# Swapping residues in a minibinder against Bacillaceae acylphosphatase

The target is acylphosphatase from Bacillaceae.

Target sequence: MRIHGIIHGRVQGVGFRFSAKQYAVKHNLCGWVKNKLDGTVEIEVEGKKSEMDSFLSELKRGFHPAIKVTDMILTPLDKEVGYQEFHIKH

Starting binder sequence: MPMTLEEVARALRRNGSYSEAWDGLEDLAEDNPEAEEILMRMSMAPSEEEIERVFERFVEAAERRLRQ

A model of the two together, with the target as the first chain:
């Protein structure tokens, strides 16, 4: 499955992108994460549903204390792209 | 262009912007193993106070290298 997300909160300048990558790799998920100019983080994640559910649970909790997620706008997508790794985009 | 690891450390020392340091290290992580290790330590820290201590050690180490 593939999910697109816009993440709101204290999510830039707090290590969110790195933590998202580390947790995605841990769950065998691929995709990317990017800081947006409006202060949100955009993410796309692709993989097995069970791993995705675990990853999204950890993301919602913020990964570590400096991160605070206040809202998540998640859109399930039917087609996979076939991402081969997880990247931090600039 | 991403900042170098030393430029990130200098920016943190000069203006105290943890937010800028986080972003700079994240930009470096895929190509710089030292940046990745620093980020790993910060991501495992149990509190913001411990994250700040990791930053302090990073700045001190970078400053030592620049004096050599």
């Amino acid at each position: 499955m593939r999910i697109h997300g816009i993440i709101h909160g204290r999510v830039q300048g707090v290590g969110f992108r790195f933590s998202a990558k580390q947790y995605a790799v841990k769950h065998n998920l691929c995709g990317w994460v990017k800081n947006k100019l409006d202060g949100t983080v955009e993410i796309e994640v692709e993989g097995k549903k069970s791993e995705m559910d675990s990853f999204l649970s950890e993301l919602k909790r913020g990964f570590h204390p400096a991160i605070k997620v206040t809202d998540m706008i998640l859109t399930p997508l039917d087609k996979e792209v076939g991402y081969q790794e997880f990247h931090i985009k600039h | 262009m991403p900042m170098t690891l030393e430029e990130v450390a200098r920016a943190l020392r000069r203006n105290g912007s943890y937010s800028e340091a986080w972003d700079g290290l994240e930009d470096l992580a895929e190509d710089n193993p030292e940046a990745e290790e620093i980020l790993m330590r910060m991501s495992m820290a149990p509190s913001e106070e411990e994250i700040e201590r990791v930053f302090e050690r990073f700045v001190e180490a970078a400053e030592r290298r620049l004096r050599q």

Every structure and every verdict on binding here comes from computation, and none from experiment.

## Step 1: E30D

Binder E30, in the loop after helix 2, forms a salt bridge with target K21, rests against target H87 and hydrogen-bonds to the backbone of target I88. Checked in silico, the swap to aspartate looks like an upgrade.

D30 keeps the links to K21 and I88, though the H87 contact drops out of this model. A shorter acid may make the same bonds with less flexibility to lose. E30D joins the parent sequence, the best design so far, on which the next step builds.

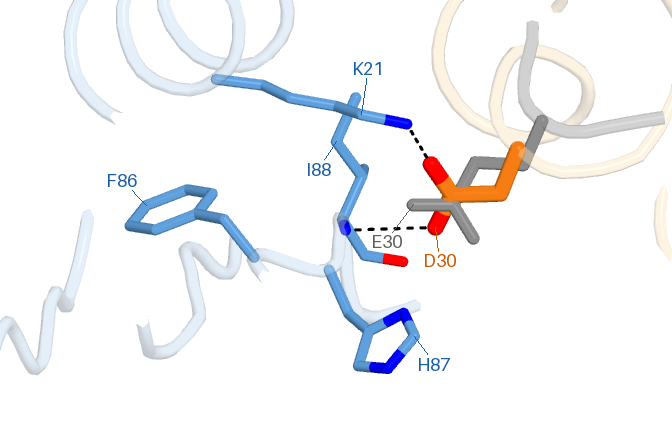
E30D beside target K21, F86, H87 and I88, with the old side chain gray, the new one orange and target residues blue. Only one of the repeated predictions is pictured each time, with dashes for its possible hydrogen bonds; some don't hold up in repeat predictions, and the text doesn't count them.

## Step 2: D23N, S43A and A61E

On helix 2, binder D23 hydrogen-bonds to target N35 and the G13 backbone, and meets target R17 through a salt bridge and a backbone hydrogen bond. Binder S43, on helix 3, grazes target F18, S19 and H64, while A61, on helix 4, has no lasting partner on the target. I'd call this trio a predicted winner for binding.

N23 keeps the hydrogen bonds without the salt bridge, A43 settles against F18, and E61 stays out of the interface. Binder S19 loses its packing against target G13. Better nonpolar contact with F18 could explain the gain, but this step cannot separate the swaps. All three carry forward.

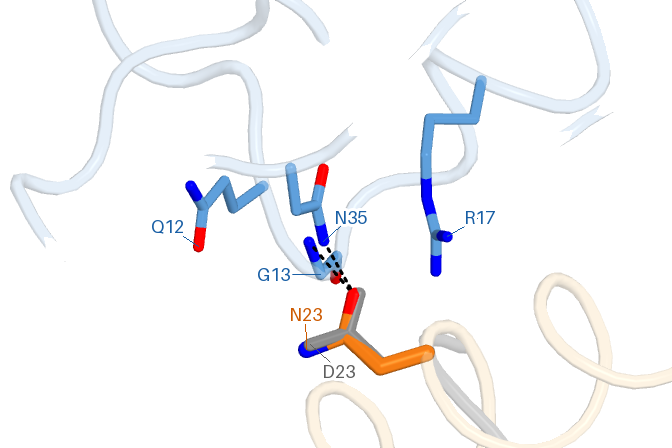
D23N with target Q12, G13, R17 and N35.

## Step 3: M40L

Binder M40, on helix 3, lies against target F18 and Q22. With leucine here, predicted affinity roughly matches that of the parent sequence.

L40 keeps F18 and loses Q22, which suggests that the Q22 contact adds little. The parent sequence retains M40.

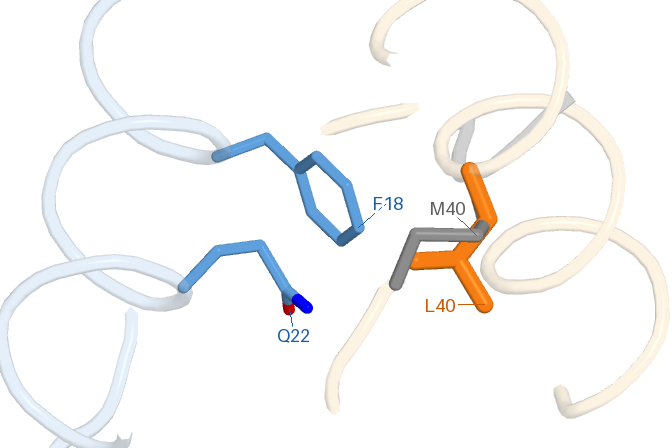
M40L with target F18 and Q22.

## Step 4: E26R, E36I and L39F

Binder E26, on helix 2, nestles against target G15, R17 and F18, hydrogen-bonds to the backbone of F16, R17 and F18, and forms a salt bridge with R17. Binder E36 and L39, on helix 3, both touch F18. The computed interface score for these three swaps is far worse than that of the parent sequence.

The variant cannot be placed reliably on the target, so there are no new contacts to read. Reversing the charge beside R17 is one plausible cause and crowding around F18 is another. None of the swaps is kept.

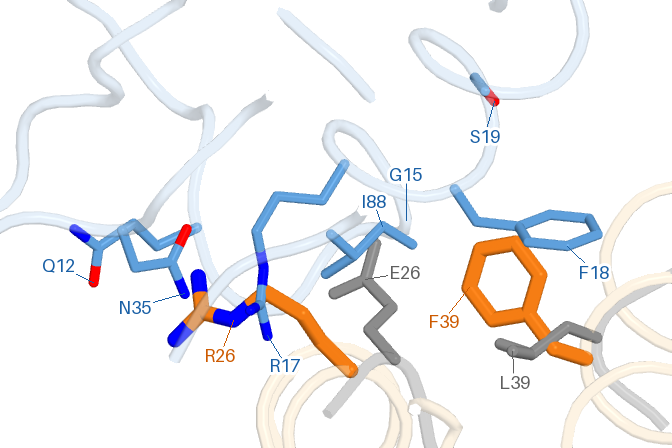
E26R and L39F, laid onto the parent's pose, with target Q12, G15, R17, F18, S19, N35 and I88.

## Step 5: N23E, A29G and D30K

Binder N23 hydrogen-bonds to target G13, R17 and N35. Binder A29, at the end of helix 2, brushes target F18 and I88, and D30 engages target K21, I88 and, in this model, H87. Relative to the parent sequence, predicted binding deteriorates sharply.

No dependable arrangement of the complex emerges. Lysine may repel K21, glycine may loosen the helix, and glutamate may be too long for its site, but their shares of the loss are unknown. All three are dropped.

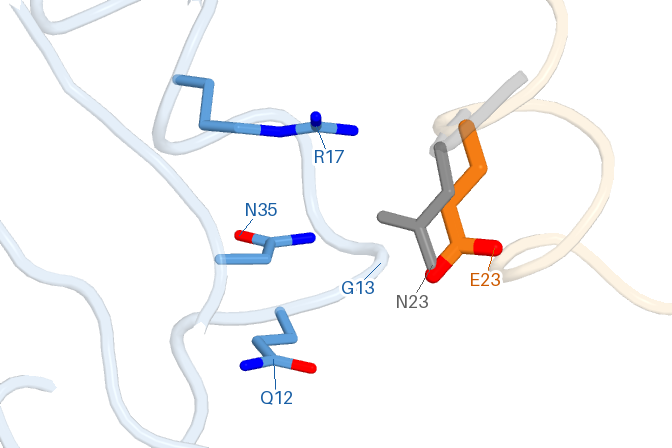
N23E with target Q12, G13, R17 and N35.

## Step 6: E26D

This swap shortens binder E26, the acid that pairs with target R17 and bonds to the backbone from F16 to F18. Here's what E26D does to the modelled binder: it lowers affinity.

D26 still touches R17, but the salt bridge and backbone bonds are gone. Elsewhere, binder W22 gains target A66 and binder A43 loses F18. Since the charge is unchanged, the likely problem is reach: hydrogen bonds tolerate only a narrow range of distances. E26 stays.

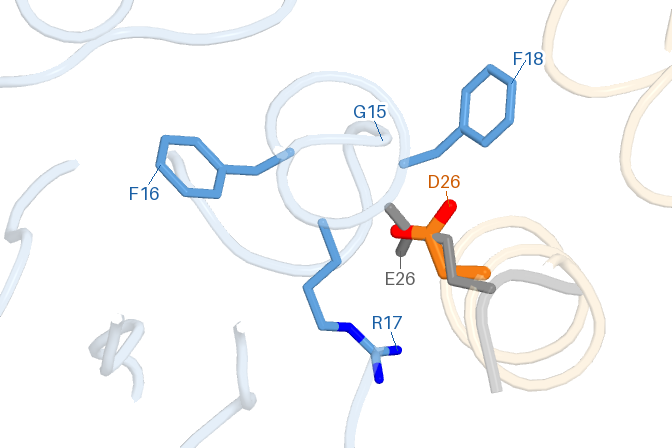
E26D with target G15, F16, R17 and F18.

## Step 7: M42L

Binder M42 sits on helix 3 and makes no consistent contact with the target. Checked in silico, leucine here looks like an improvement.

L42 has no regular target partner either, so the contacts do not explain the gain. Leucine is less flexible than methionine and might steady the binder's own fold, though that is conjecture. M42L enters the parent sequence.

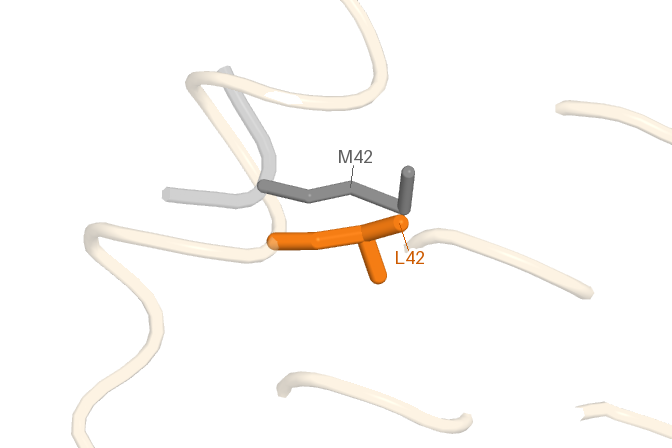
M42L, with no target residue close enough to be drawn.

## Step 8: W22Y

Binder W22, on helix 2, lies across target loop residues G13, V14 and G15. I'd call the swap to tyrosine about neutral for predicted binding.

Y22 covers the same stretch. Glycines leave the backbone exposed, and either aromatic side chain seems able to lie against it. The parent sequence keeps W22.

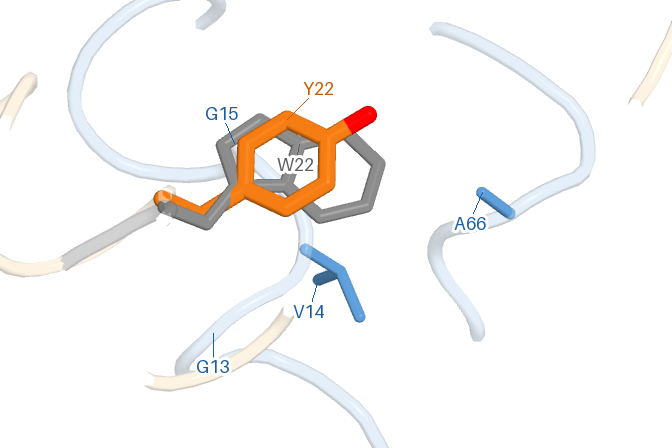
W22Y with target G13, V14, G15 and A66.

## Step 9: L39F

Binder L39, which leans on target F18 from helix 3, now becomes phenylalanine on its own. The variant's predicted affinity falls far below that of the parent sequence.

The modelling finds no trustworthy placement for it. A larger, rigid ring probably does not fit the space that leucine fills beside F18. This swap alone could account for a loss like that in step 4, although that does not clear the other two. L39 stays.

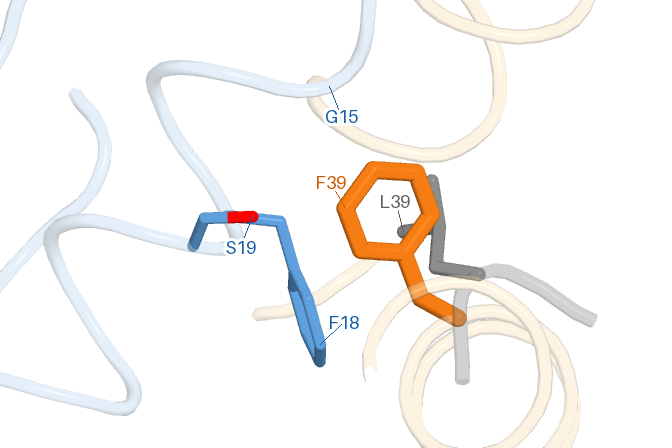
L39F with target G15, F18 and S19.

## Step 10: A29M, D30Q and L39Y

Binder A29 lightly touches target F18 and I88, D30 links to target K21 and the I88 backbone, and L39 sits against F18. The computed interface score for the combination is much poorer than that of the parent sequence.

Where this variant would sit is unresolved. Tyrosine may crowd F18, as phenylalanine seems to. However, methionine also adds bulk and glutamine removes the charge facing K21, so no single swap can be blamed. None carries forward.

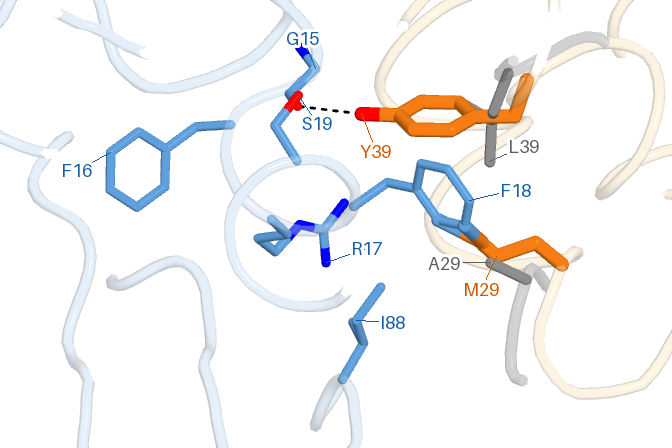
L39Y and A29M with target G15, F16, R17, F18, S19 and I88.

## Step 11: E26R

Arginine, as the only change, replaces binder E26, the partner of target R17 and of the backbone from F16 to F18. Relative to the parent sequence, expected binding deteriorates greatly.

There is no reliable model of the new contacts. The first turn of a helix, here target F16 to F18, exposes backbone NH groups that welcome a carboxylate. Arginine's side chain cannot accept their hydrogen bonds and probably repels R17 as well. The swap is discarded.

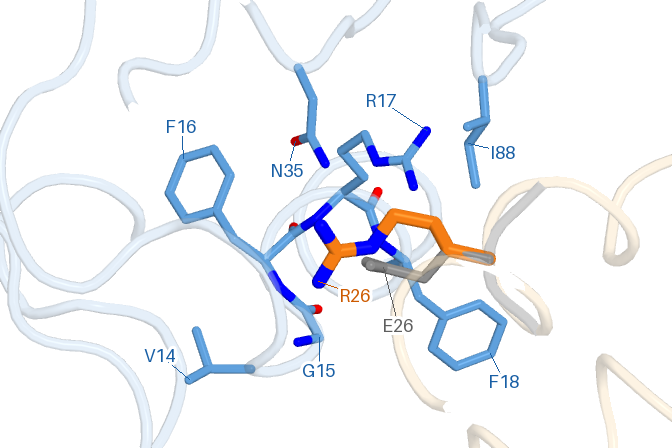
E26R, laid onto the parent's pose, with target V14, G15, F16, R17, F18, N35 and I88.

## Step 12: E26N

Binder E26, which caps that target helix and pairs with target R17, now becomes a shorter, neutral amide. Here's what E26N does in the prediction: it lowers affinity by a wide margin.

The binder's position on the target becomes uncertain. Aspartate gives up reach and suffers a smaller loss, while asparagine gives up both reach and charge, so each property appears to matter. E26 remains.

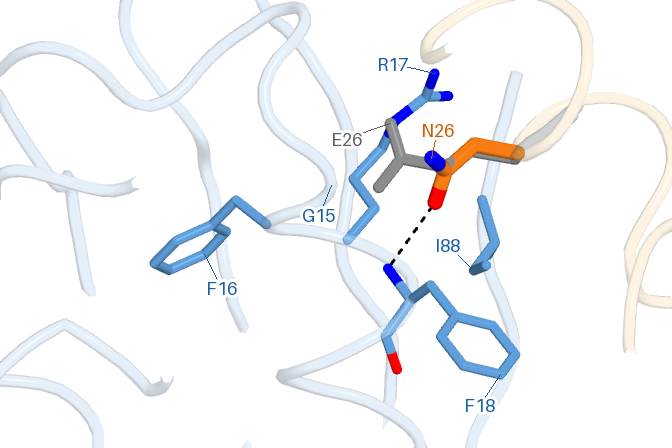
E26N with target G15, F16, R17, F18 and I88.

## Step 13: S19L

The binder's S19, on helix 2, only skims target Q12 and G13. Checked in silico, leucine here looks like a major downgrade.

L19 actually makes fuller contact with G13, so the contacts do not account for the loss. Its bulk might hinder the approach to the target loop, or serine might help stabilize the binder's helix. Either way, added contact does not guarantee a better design, and S19 stays.

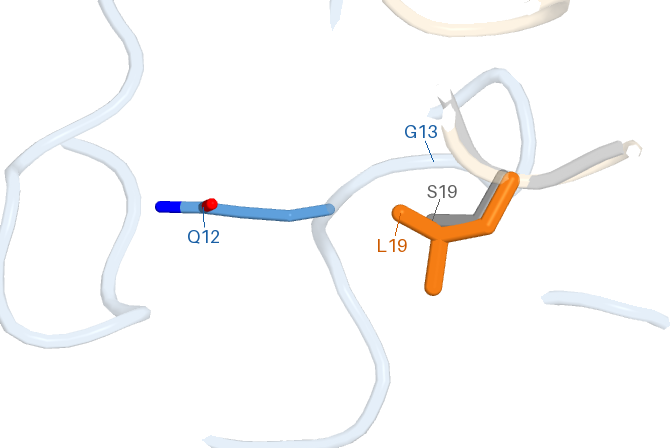
Binder swap S19L with target Q12 and G13.

## Step 14: N23V

Binder N23 hydrogen-bonds to target N35 and the G13 backbone, and has a backbone hydrogen bond to target R17. On the prediction, I'd call valine here roughly neutral for binding.

V23 keeps only the backbone bond to R17. The lost bonds may be worth little overall, since polar groups must give up bonds to water to form them. The parent sequence keeps N23.

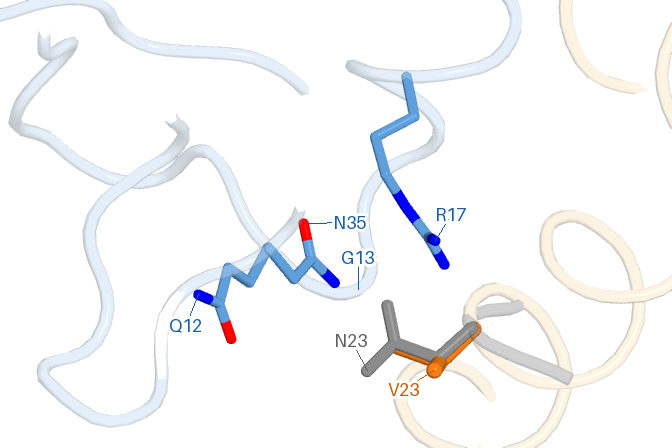
N23V with target Q12, G13, R17 and N35.

## Step 15: S19A, D30F and L39A

Binder S19 lies at the fringe of target Q12 and G13, D30 bonds to target K21 and I88, and L39 meets target F18. With all three swapped, computed affinity drops steeply relative to the parent sequence.

No convincing complex is predicted. Phenylalanine cannot make the polar bonds of D30, and alanine at 39 may leave a gap beside F18. S19A could contribute too, as the effects are not separated. All three are set aside.

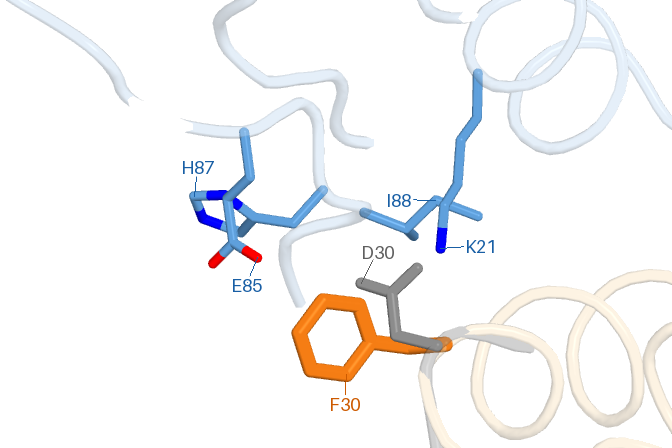
D30F with target K21, E85, H87 and I88.

## Step 16: D27N

Binder D27, on helix 2, forms a salt bridge with target R17 and meets target H90 through packing and a backbone hydrogen bond. The computed interface score for D27N is about equal to that of the parent sequence.

N27 hydrogen-bonds to R17 and still rests on H90, without the backbone bond. A neutral polar partner for R17 seems sufficient here. D27 is retained.

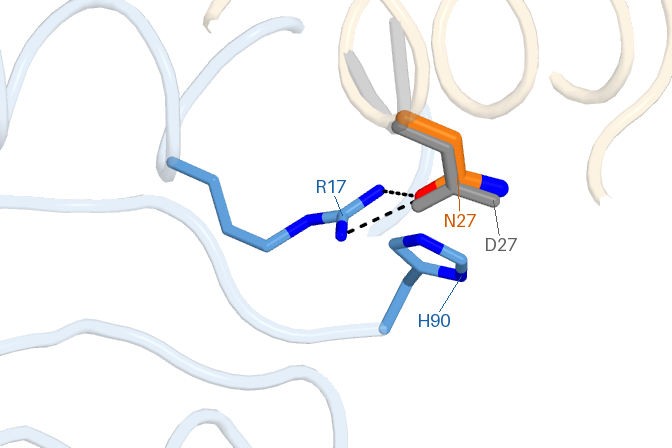
D27N with target R17 and H90.

## Step 17: N23D

Binder N23, with its hydrogen bonds to target G13, R17 and N35, returns to the starting aspartate. Relative to the parent sequence, predicted binding is essentially unchanged.

D23 keeps those bonds and regains the salt bridge with R17, to no evident benefit. This suggests that the gain in step 2 owes more to S43A, A61E or both, though neither is tested alone. N23 stays.

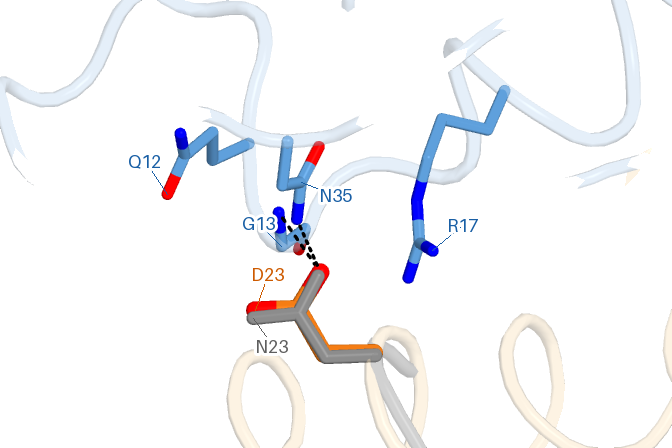
N23D with target Q12, G13, R17 and N35.

## Step 18: D27R

This swap reverses the charge of binder D27, which pairs with target R17 and contacts target H90. Here's what D27R does to the binder: it lowers predicted affinity.

R27 loses R17 and only grazes H90. Binder P2 also loses H90, and binder N23 loses its bonds to target G13 and R17, while binder E48 gains a salt bridge with target R10 and contact with target P65. Repulsion from R17 may be shifting the whole binder. The swap is not kept.

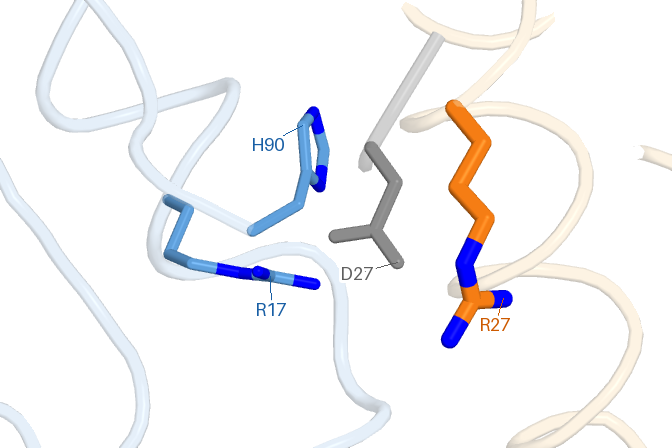
D27R with target R17 and H90.

## The resulting design

The best design overall is the parent sequence from step 7, carrying D23N, E30D, M42L, S43A and A61E. Its predicted binding is far better than that of the starting design, and its interface is modelled with confidence.

Final binder sequence: MPMTLEEVARALRRNGSYSEAWNGLEDLADDNPEAEEILMRLAMAPSEEEIERVFERFVEEAERRLRQ

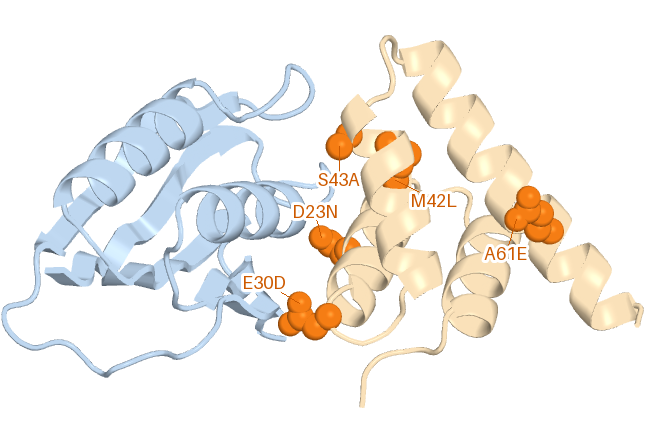
The whole final complex, with the target pale blue, the binder pale orange and side chains that differ from the start as orange spheres.

## What this target wants from a binder

The predictions favor glutamate at binder position 26, apparently for the length and charge to cap the target helix at F16 to F18 while pairing with R17. They also favor leucine at 39 against target F18, which binder E36 and M40 help to cover. Leucine does about as well as methionine at 40. At 30, aspartate is preferred to glutamate for meeting target K21 and I88.

Other binder positions look more forgiving. Tryptophan or tyrosine at 22 covers target G13 to G15, aspartate or asparagine at 27 partners target R17, and 23 accepts asparagine, aspartate or valine. Leucine at 42 helps without steady target contact, while A43 and E61 are supported only as part of a group.

The predictions argue against shortening or neutralizing E26, placing arginine at 26 or 27 near target R17, putting an aromatic ring at 39, and replacing the binder's small S19 with leucine.